Designing an antibody against a Holdemania chorismate mutase domain-containing protein

Target: MQDSLQQAREMINEIDAQMAELFEKRMSAVRQVLAYKRKHQLPILDASREQIVIEKGCALIQDPELKPYYEELLIKQMELSRRYQQVLLETK

Starting antibody Fv, numbered sequentially along each chain: VH: EVQLQQSGPELVKPGASVKVSCKASGYTYTYNFVYWVKQNHGESLEWIAYIAVHDGQMFYNQKFQGKATVTLDKSSSTAFMHLNSLTSEDSAVYYCARTASGTLFWGQGTLVTVSA VL: QAVVTQESALTTSPGETVTLTCRSSTGAITEDHVVNWVQEKPDHLFSGLIGVLAKRAPGVPARFSGSLTGDKAVLTITGAQTEDEAIYFCALSYNSSWVFGGGTKLTVL

Folding the sequences together gives this model.
Amino acid sequence: MQDSLQQAREMINEIDAQMAELFEKRMSAVRQVLAYKRKHQLPILDASREQIVIEKGCALIQDPELKPYYEELLIKQMELSRRYQQVLLETK
Amino acid sequence: EVQLQQSGPELVKPGASVKVSCKASGYTYTYNFVYWVKQNHGESLEWIAYIAVHDGQMFYNQKFQGKATVTLDKSSSTAFMHLNSLTSEDSAVYYCARTASGTLFWGQGTLVTVSA
Amino acid sequence: QAVVTQESALTTSPGETVTLTCRSSTGAITEDHVVNWVQEKPDHLFSGLIGVLAKRAPGVPARFSGSLTGDKAVLTITGAQTEDEAIYFCALSYNSSWVFGGGTKLTVL
């Protein structure tokens, strides 16, 4: 019984490390997106792109009970991406 | 069962201002976008602006900067569009449209008539 | 600035399949665009039909479908019905730009 909790936490810890690596890669791509937006004088918010990200991302989730949770995760990731871009604009 | 209810028709004189409301009901999500659209004489449509419901960020069609101002009252689930310095060219039907799960839901329209 | 072009008018008969097209002056319409198909019925009654990645809006009959063909977006009505007589707008979104086509008036005999 204590084995099963420890095993679950160890799996979560390993997954969290992978998620951190992927987060850094995602934010690196966001910097490239910002460079494009600056060159073309485009705003940071792109409502059509955000809708696509949510629909595509939620389609990857096979368990329907998890889709609402993953949608909230995607929304937060896009919010953080916009904040990071705004910070980069202000520190240039 | 999303419903968007817009405020009633407006008849105003040149130089006046109007404020159009768009209230959402039957709906509890906070993540969506509210678009504002003008339907001109001849049935053509132009987008005016949109506002992100979840954080209040907004974006305007450059043609309508200075003419339109959009705001949101999250506590009442109501979006607003203010049109200033009205001329006869602003006479139109104005719509709000809101995204829900990747598709659009439309309000019933608000007729604005600018008449001397 | 994109110009979105649609057929001005089309005529069909009940039971027939009709195809409405939507083209952009700036190039091919791709999966990176949001294509909204919108129906306007008399007295300015607007209904969203098709949205992000060709998703059909709730309550819209299955005879309505959206697709990308070649460089254009397409709305197909398979087995048109008399109540489908309406004006159909294509609204194209890309990079914070939202542009409406001029609309297609569909007549169903």

All structures and binding changes here come from a computer model's assessment of each variant's interface, not from measurement.

1. What do heavy F33G, light K55G and light Y94D do to the starting design, our first reference? Heavy F33 rests against target L45, A47 and Q51, light K55 forms a salt bridge with target E55, and light Y94 grazes target S48. The combination is predicted to be damaging. The model cannot place the antibody reliably, perhaps because the glycines remove both an aromatic surface and a charge pair.

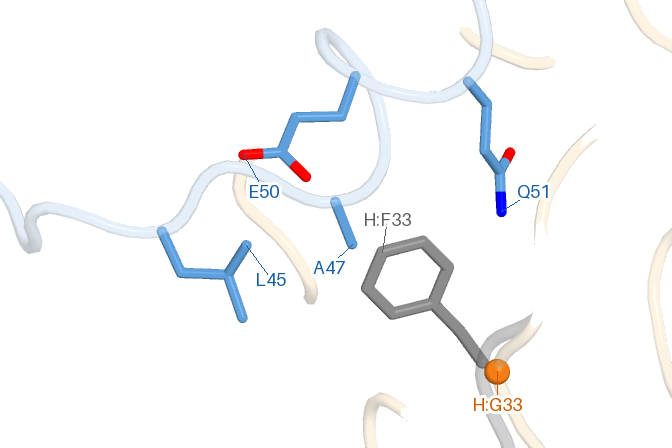
Heavy F33G near target L45, A47, E50 and Q51, with the old side chain gray, the new one orange and target residues blue. Each close-up shows one of several predicted models, with close polar atoms joined by dashes; only those that persist from model to model count as bonds in the text.

2. How do heavy Y31F, heavy M58K and light W98V fare? Heavy Y31 hydrogen-bonds to target E50 and lies against I54 and I75; the other two make no lasting contact. Together they are predicted to be advantageous and become the reference. Heavy F31 has no stable contact here, and heavy H54 trades its hydrogen bond to target R82 for contact with I75. Heavy D55 meets target E79, and light L53 meets E55. These shifts do not clearly explain the gain.

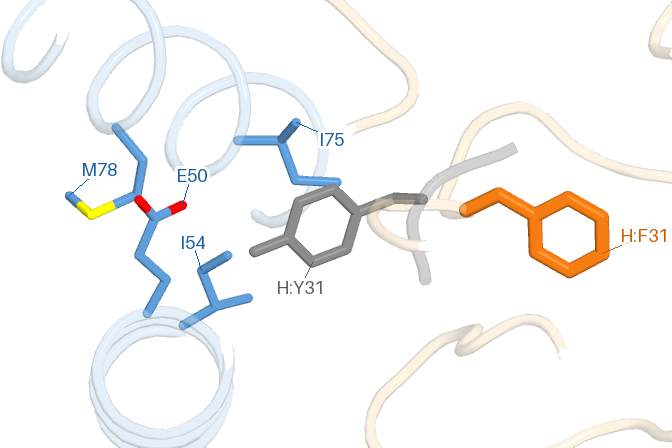
Heavy Y31F beside target E50, I54, I75 and M78.

3. What about heavy F33V alone, where the ring now spans target L45, A47, E50 and Q51? This edit is predicted to be damaging. Valine reaches only A47, and heavy Y50 loses its hydrogen bond to that residue's backbone. Although heavy F31 picks up target E50, Q51 and I54, a short branched side chain seems unable to replace the broad ring.

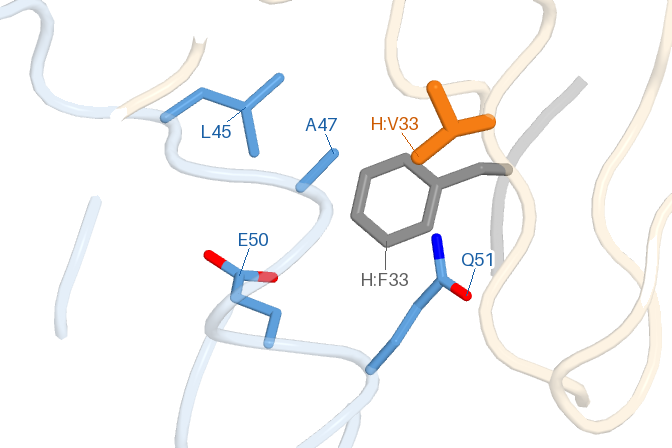
Heavy F33V with target L45, A47, E50 and Q51.

4. What follows from heavy F33M, Y50G and G102T? Heavy F33 and Y50 both cover target L45 and A47, with Y50 also bonding to the A47 backbone, while heavy G102 skims target E55. The set is predicted to be severely damaging. No trustworthy complex emerges, plausibly because two rings over the same patch disappear at once.

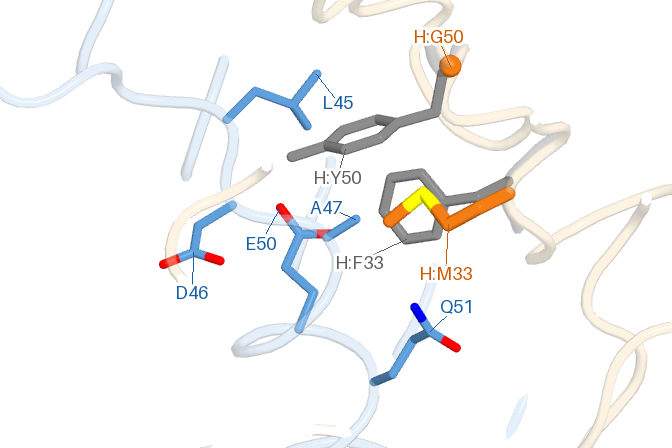
Heavy F33M and Y50G, overlaid on the reference pose, near target L45, D46, A47, E50 and Q51.

5. Does light N95R matter, given that the asparagine brushes target D46 and S48? It is predicted to be tolerated, leaving the reference unchanged. Arginine also reaches toward target Y36 and L42, but all its contacts are faint, and no salt bridge forms with D46.

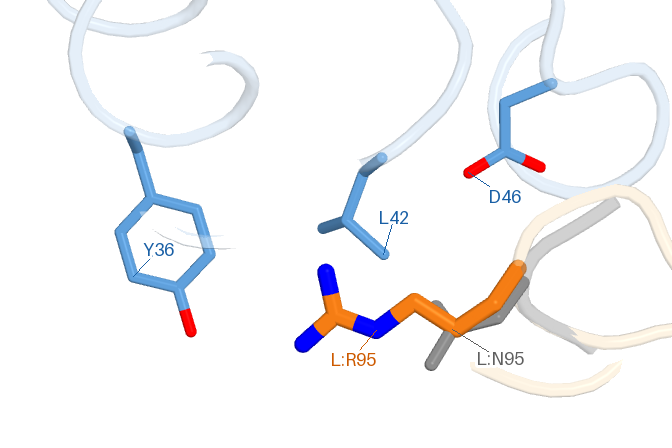
Light N95R near target Y36, L42 and D46.

6. What happens with heavy G102N, at the glycine that skims target E55? This too is predicted to be tolerated, and the reference stays. Asparagine hydrogen-bonds to E55 and the Q51 backbone, while heavy T99 loses contact with target Q51. The new bonds may merely offset that loss and the cost of shedding water.

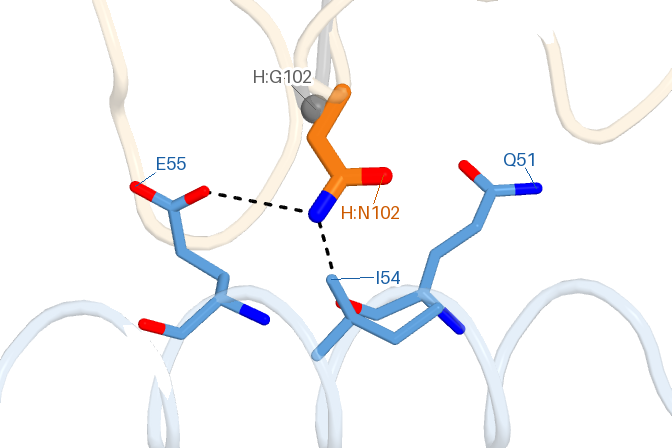
Heavy G102N beside target Q51, I54 and E55.

7. What is the effect of heavy Y35A, where tyrosine hydrogen-bonds to target Q51? The swap is predicted to be damaging. Alanine falls short of the target, and other contacts go too: heavy Y50 with the target A47 backbone, heavy T99 with Q51, and the light S96 backbone with D46. The tyrosine probably supports its neighbours.

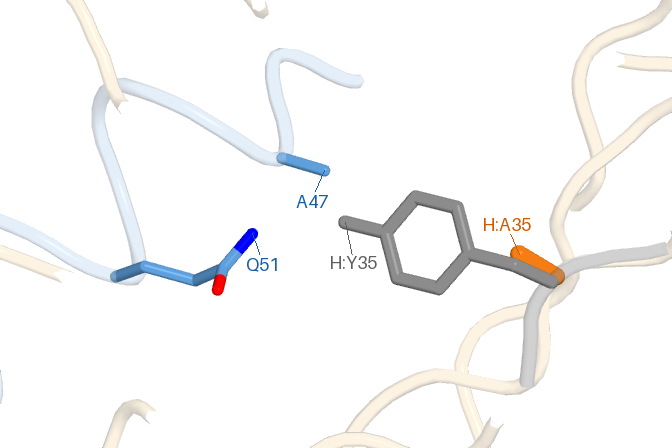
Heavy Y35A with target A47 and Q51.

8. How do heavy T30R, heavy F33I and light K55Y compare? Heavy T30 touches target E71, heavy F33 spans target L45, A47, E50 and Q51, and light K55 pairs with target E55. The trio is predicted to be damaging. Arginine gains a salt bridge to target E72, but tyrosine loses the one to E55, and isoleucine reaches only A47. The resemblance to heavy F33V suggests the missing ring contributes.

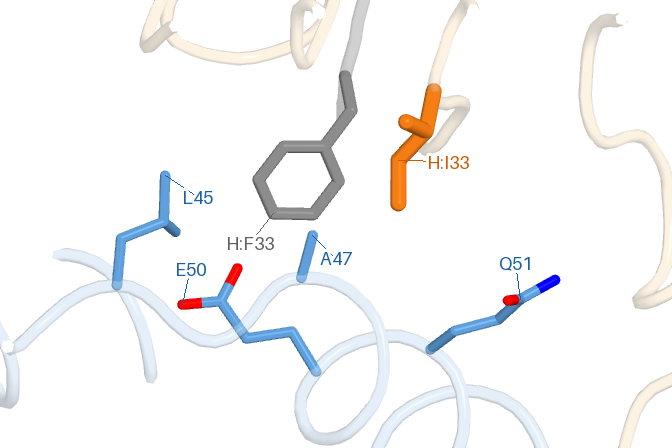
Heavy F33I near target L45, A47, E50 and Q51.

9. And heavy Y50K and D55N with light E31T and S96G? Heavy Y50 covers target L45 and A47, and heavy D55 pairs with target R82 while lying near the like-charged E79. Light E31 grazes target I52, and light S96 hydrogen-bonds to target D46 and the L45 backbone. These edits are predicted to be highly damaging. The binding position becomes uncertain, possibly because several anchors change together.

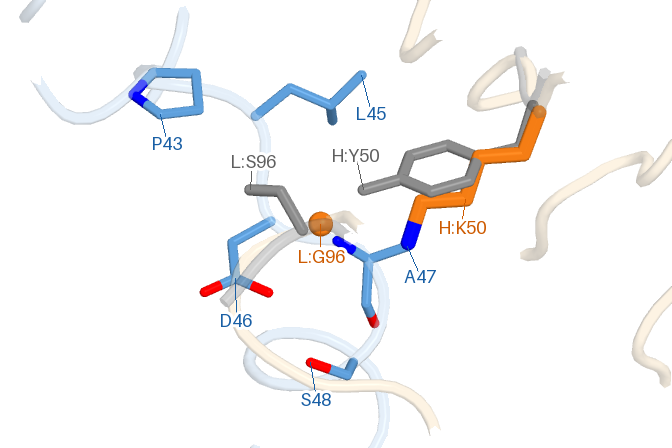
Heavy Y50K and light S96G, overlaid on the reference pose, near target P43, L45, D46, A47 and S48.

10. What comes of heavy Y35P and F59M with light V52L and S96T? Heavy Y35 bonds to target Q51, and heavy F59 rests on target P43. Light V52 meets target Q51, I52 and E55, and light S96 bonds to target L45 and D46. The result is predicted to be damaging. Methionine adds L45, but proline loses Q51, leucine loses I52, and threonine touches only P43. The lost hydrogen bonds are a plausible cause.

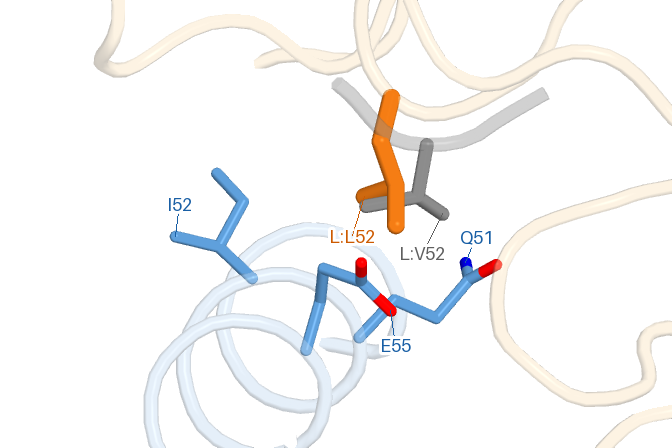
Light V52L beside target Q51, I52 and E55.

11. Does heavy A52N make a difference, where alanine just reaches target R82? It is predicted to be advantageous and joins the reference. Asparagine only brushes target E50 and R82, while heavy F31 gains target I75 and heavy F33 loses Q51. A polar group may suit these charged surroundings, though no firm new bond accounts for the gain.

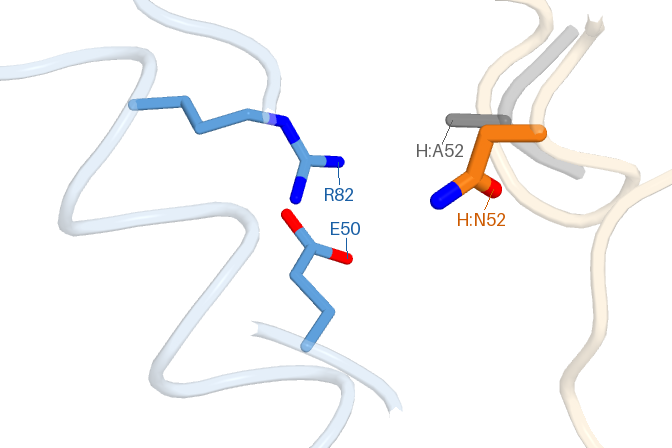
Heavy A52N with target E50 and R82.

12. What about heavy Q57S, heavy F59Y and light S93G, whose present residues touch target L45, P43 and, faintly, S48, respectively? This group is predicted to be advantageous and is carried forward. Each new residue keeps the same partner, so the contacts neither explain the improvement nor single out an edit.

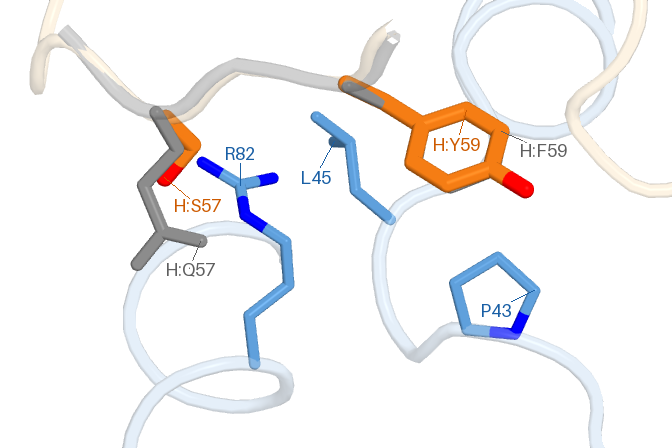
Heavy F59Y and Q57S near target P43, L45 and R82.

13. How does the design respond to heavy Y50V, heavy Y59W and light N95D? Heavy Y50 covers target L45 and A47 and bonds to the A47 backbone, heavy Y59 sits on target P43, and light N95 now meets target L42. The change is predicted to be strongly damaging. Tryptophan keeps P43, but valine hardly reaches its partners. Aspartate makes backbone hydrogen bonds with target A47 and S48, yet sits near the negative D46. Lost ring contact and charge repulsion may both contribute.

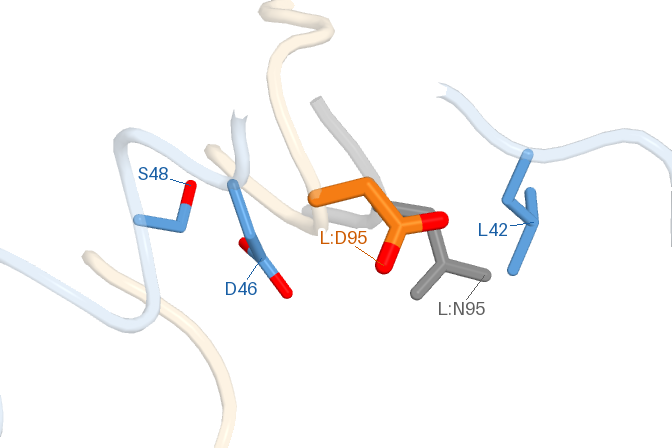
Light N95D beside target L42, D46 and S48.

14. What do heavy F33Y, S101R and G102H with light N95Q bring? Heavy F33 lies over target L45, A47 and E50, heavy S101 and G102 skim target E55, and light N95 touches target L42. The four are predicted to be advantageous and form the new reference. Tyrosine keeps the ring's contacts and hydrogen-bonds to E50, histidine bonds to E55, glutamine retains L42, and arginine finds no regular partner. The added bonds may help, although a bond to E55 brought no net gain with heavy G102N.

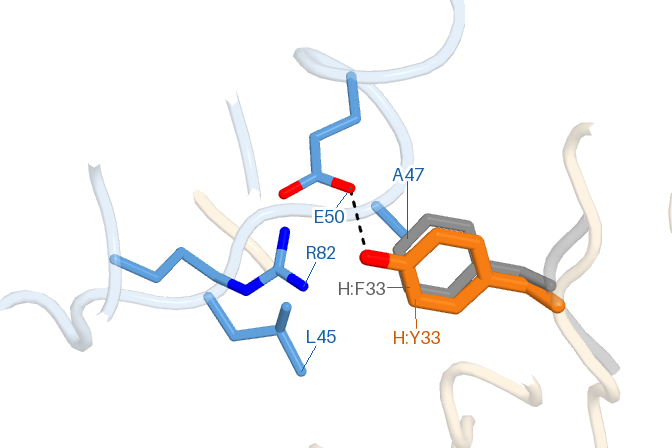
Heavy F33Y with target L45, A47, E50 and R82.

15. What happens with heavy F31Y, heavy S57G and light S96D? Heavy F31 now nestles among target E50, Q51, I54 and I75, its backbone bonding to E71. Heavy S57 touches target L45, and light S96 meets target P43 and bonds to L45 and D46. The variant is predicted to be very damaging. Tyrosine keeps only I54 and bonds to target E55, glycine nearly loses L45, and aspartate touches target L42 and P43 without the serine's bonds. Losses at both ends of the site probably add up.

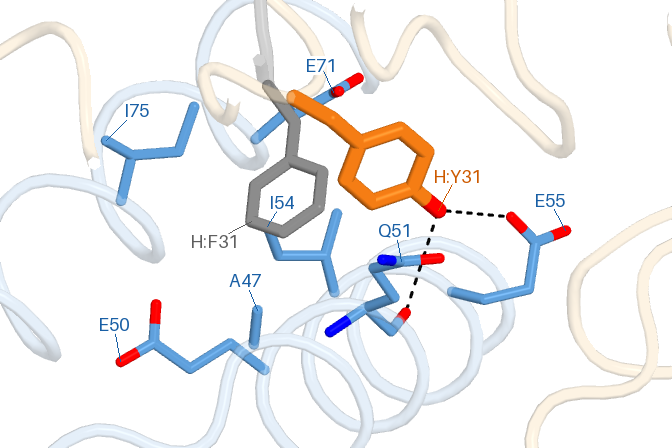
Heavy F31Y among target A47, E50, Q51, I54, E55, E71 and I75.

16. Where do heavy T30K, heavy Y59F and light S96N lead? Heavy T30 now touches target I75, heavy Y59 rests on target P43, and light S96 holds the target's P43 to D46 loop. They are predicted to be severely damaging. Lysine pairs with target E72, phenylalanine adds L45, and asparagine bonds to the L45 and A47 backbone. However, heavy Y33 and Y50 both lose target L45, suggesting that the new contacts disturb the central fit.

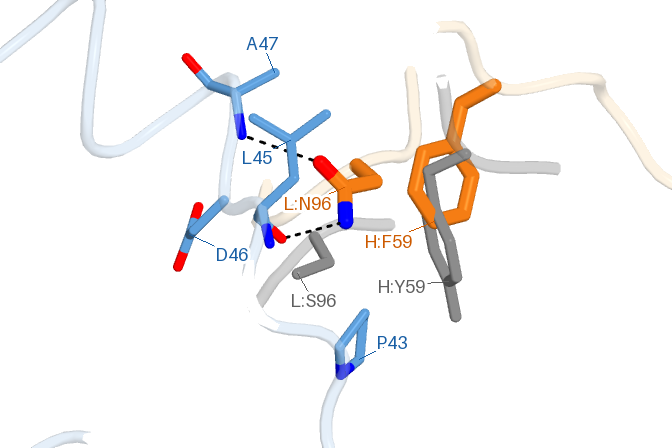
Light S96N and heavy Y59F near target P43, L45, D46 and A47.

17. What of heavy F31L, Y35R and R101Y with light Y94D? Heavy F31 lies against target E50, Q51, I54 and I75, heavy Y35 now only grazes target A47, heavy R101 has no regular partner, and light Y94 skims target S48. This set is predicted to be strongly damaging. Aspartate gains a backbone bond to S48, but leucine loses its hold, arginine makes only faint contacts, and the new tyrosine stays unengaged. Losing the heavy F31 ring is one likely contributor.

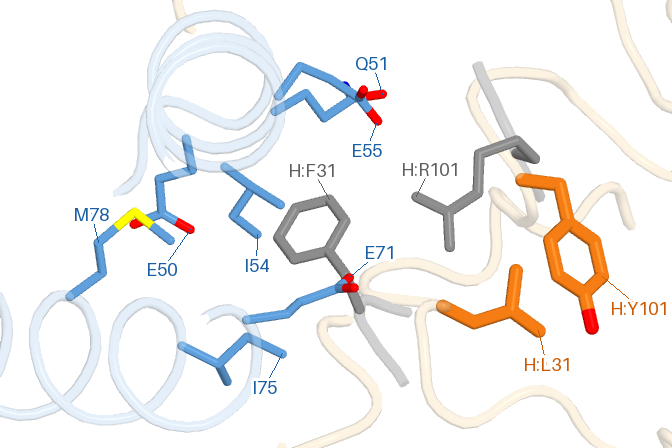
Heavy F31L and R101Y with target E50, Q51, I54, E55, E71, I75 and M78.

18. How do heavy Y35R, heavy Y59L and light D32Y fare? Heavy Y59 rests on target P43, while heavy Y35 and light D32 graze target A47 and I52, respectively. The edits are predicted to be damaging. Contacts change little, with arginine also brushing target S48 and Q51, so they leave the decline unexplained.

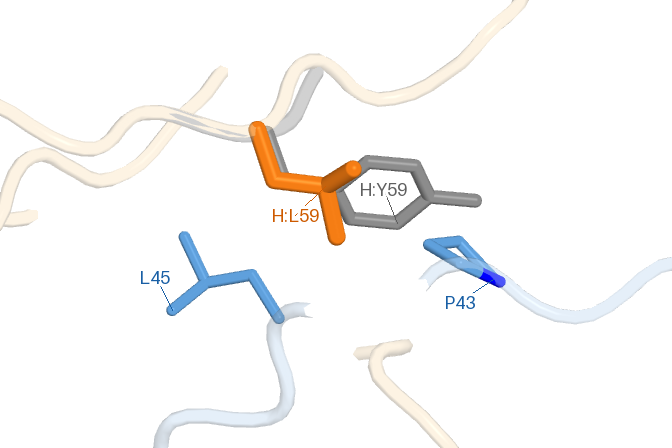
Heavy Y59L beside target P43 and L45.

The best design comes from trial 14 and also carries the edits of trials 2, 11 and 12. It is predicted to bind far better than the start, with a confidently modelled interface: VH: EVQLQQSGPELVKPGASVKVSCKASGYTYTFNYVYWVKQNHGESLEWIAYINVHDGSKYYNQKFQGKATVTLDKSSSTAFMHLNSLTSEDSAVYYCARTARHTLFWGQGTLVTVSA VL: QAVVTQESALTTSPGETVTLTCRSSTGAITEDHVVNWVQEKPDHLFSGLIGVLAKRAPGVPARFSGSLTGDKAVLTITGAQTEDEAIYFCALGYQSSVVFGGGTKLTVL

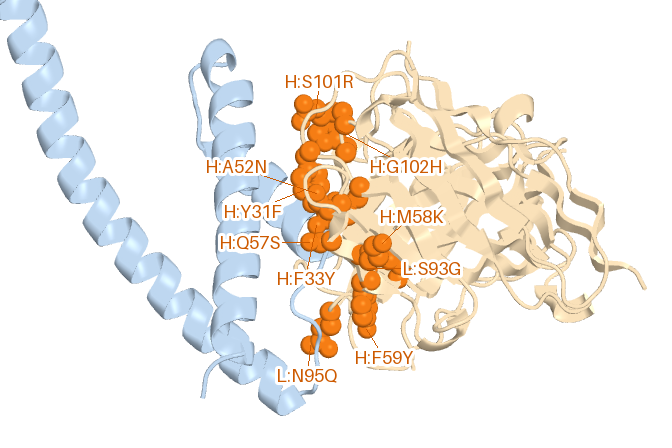
The final complex, with the target pale blue, the antibody pale orange and side chains that differ from the start as orange spheres.

What does this target want from a binder? The predictions favor aromatic rings at heavy 33 and 50 over target L45 and A47, with tyrosine hydroxyls reaching E50 and the A47 backbone. They also favor phenylalanine at heavy 31 against target I54 and I75, and tyrosine at heavy 35 and 59, the latter on target P43. The best model uses a small serine at light 96 to bond to the target's L45 and D46 loop, and light V34, V52 and L53 to cover the helix from target S48 to K56. Light K55 and heavy H102 engage target E55, while heavy D55 pairs with target R82.

The predictions argue against shrinking heavy 33 or 35, the clearest lessons from single edits. Evidence from combined edits also discourages replacing heavy Y50 or light S96, removing the salt bridges, or placing aspartate near target D46. Extra polar contacts, such as a bridge to target E72, are not expected to compensate for a disturbed aromatic core.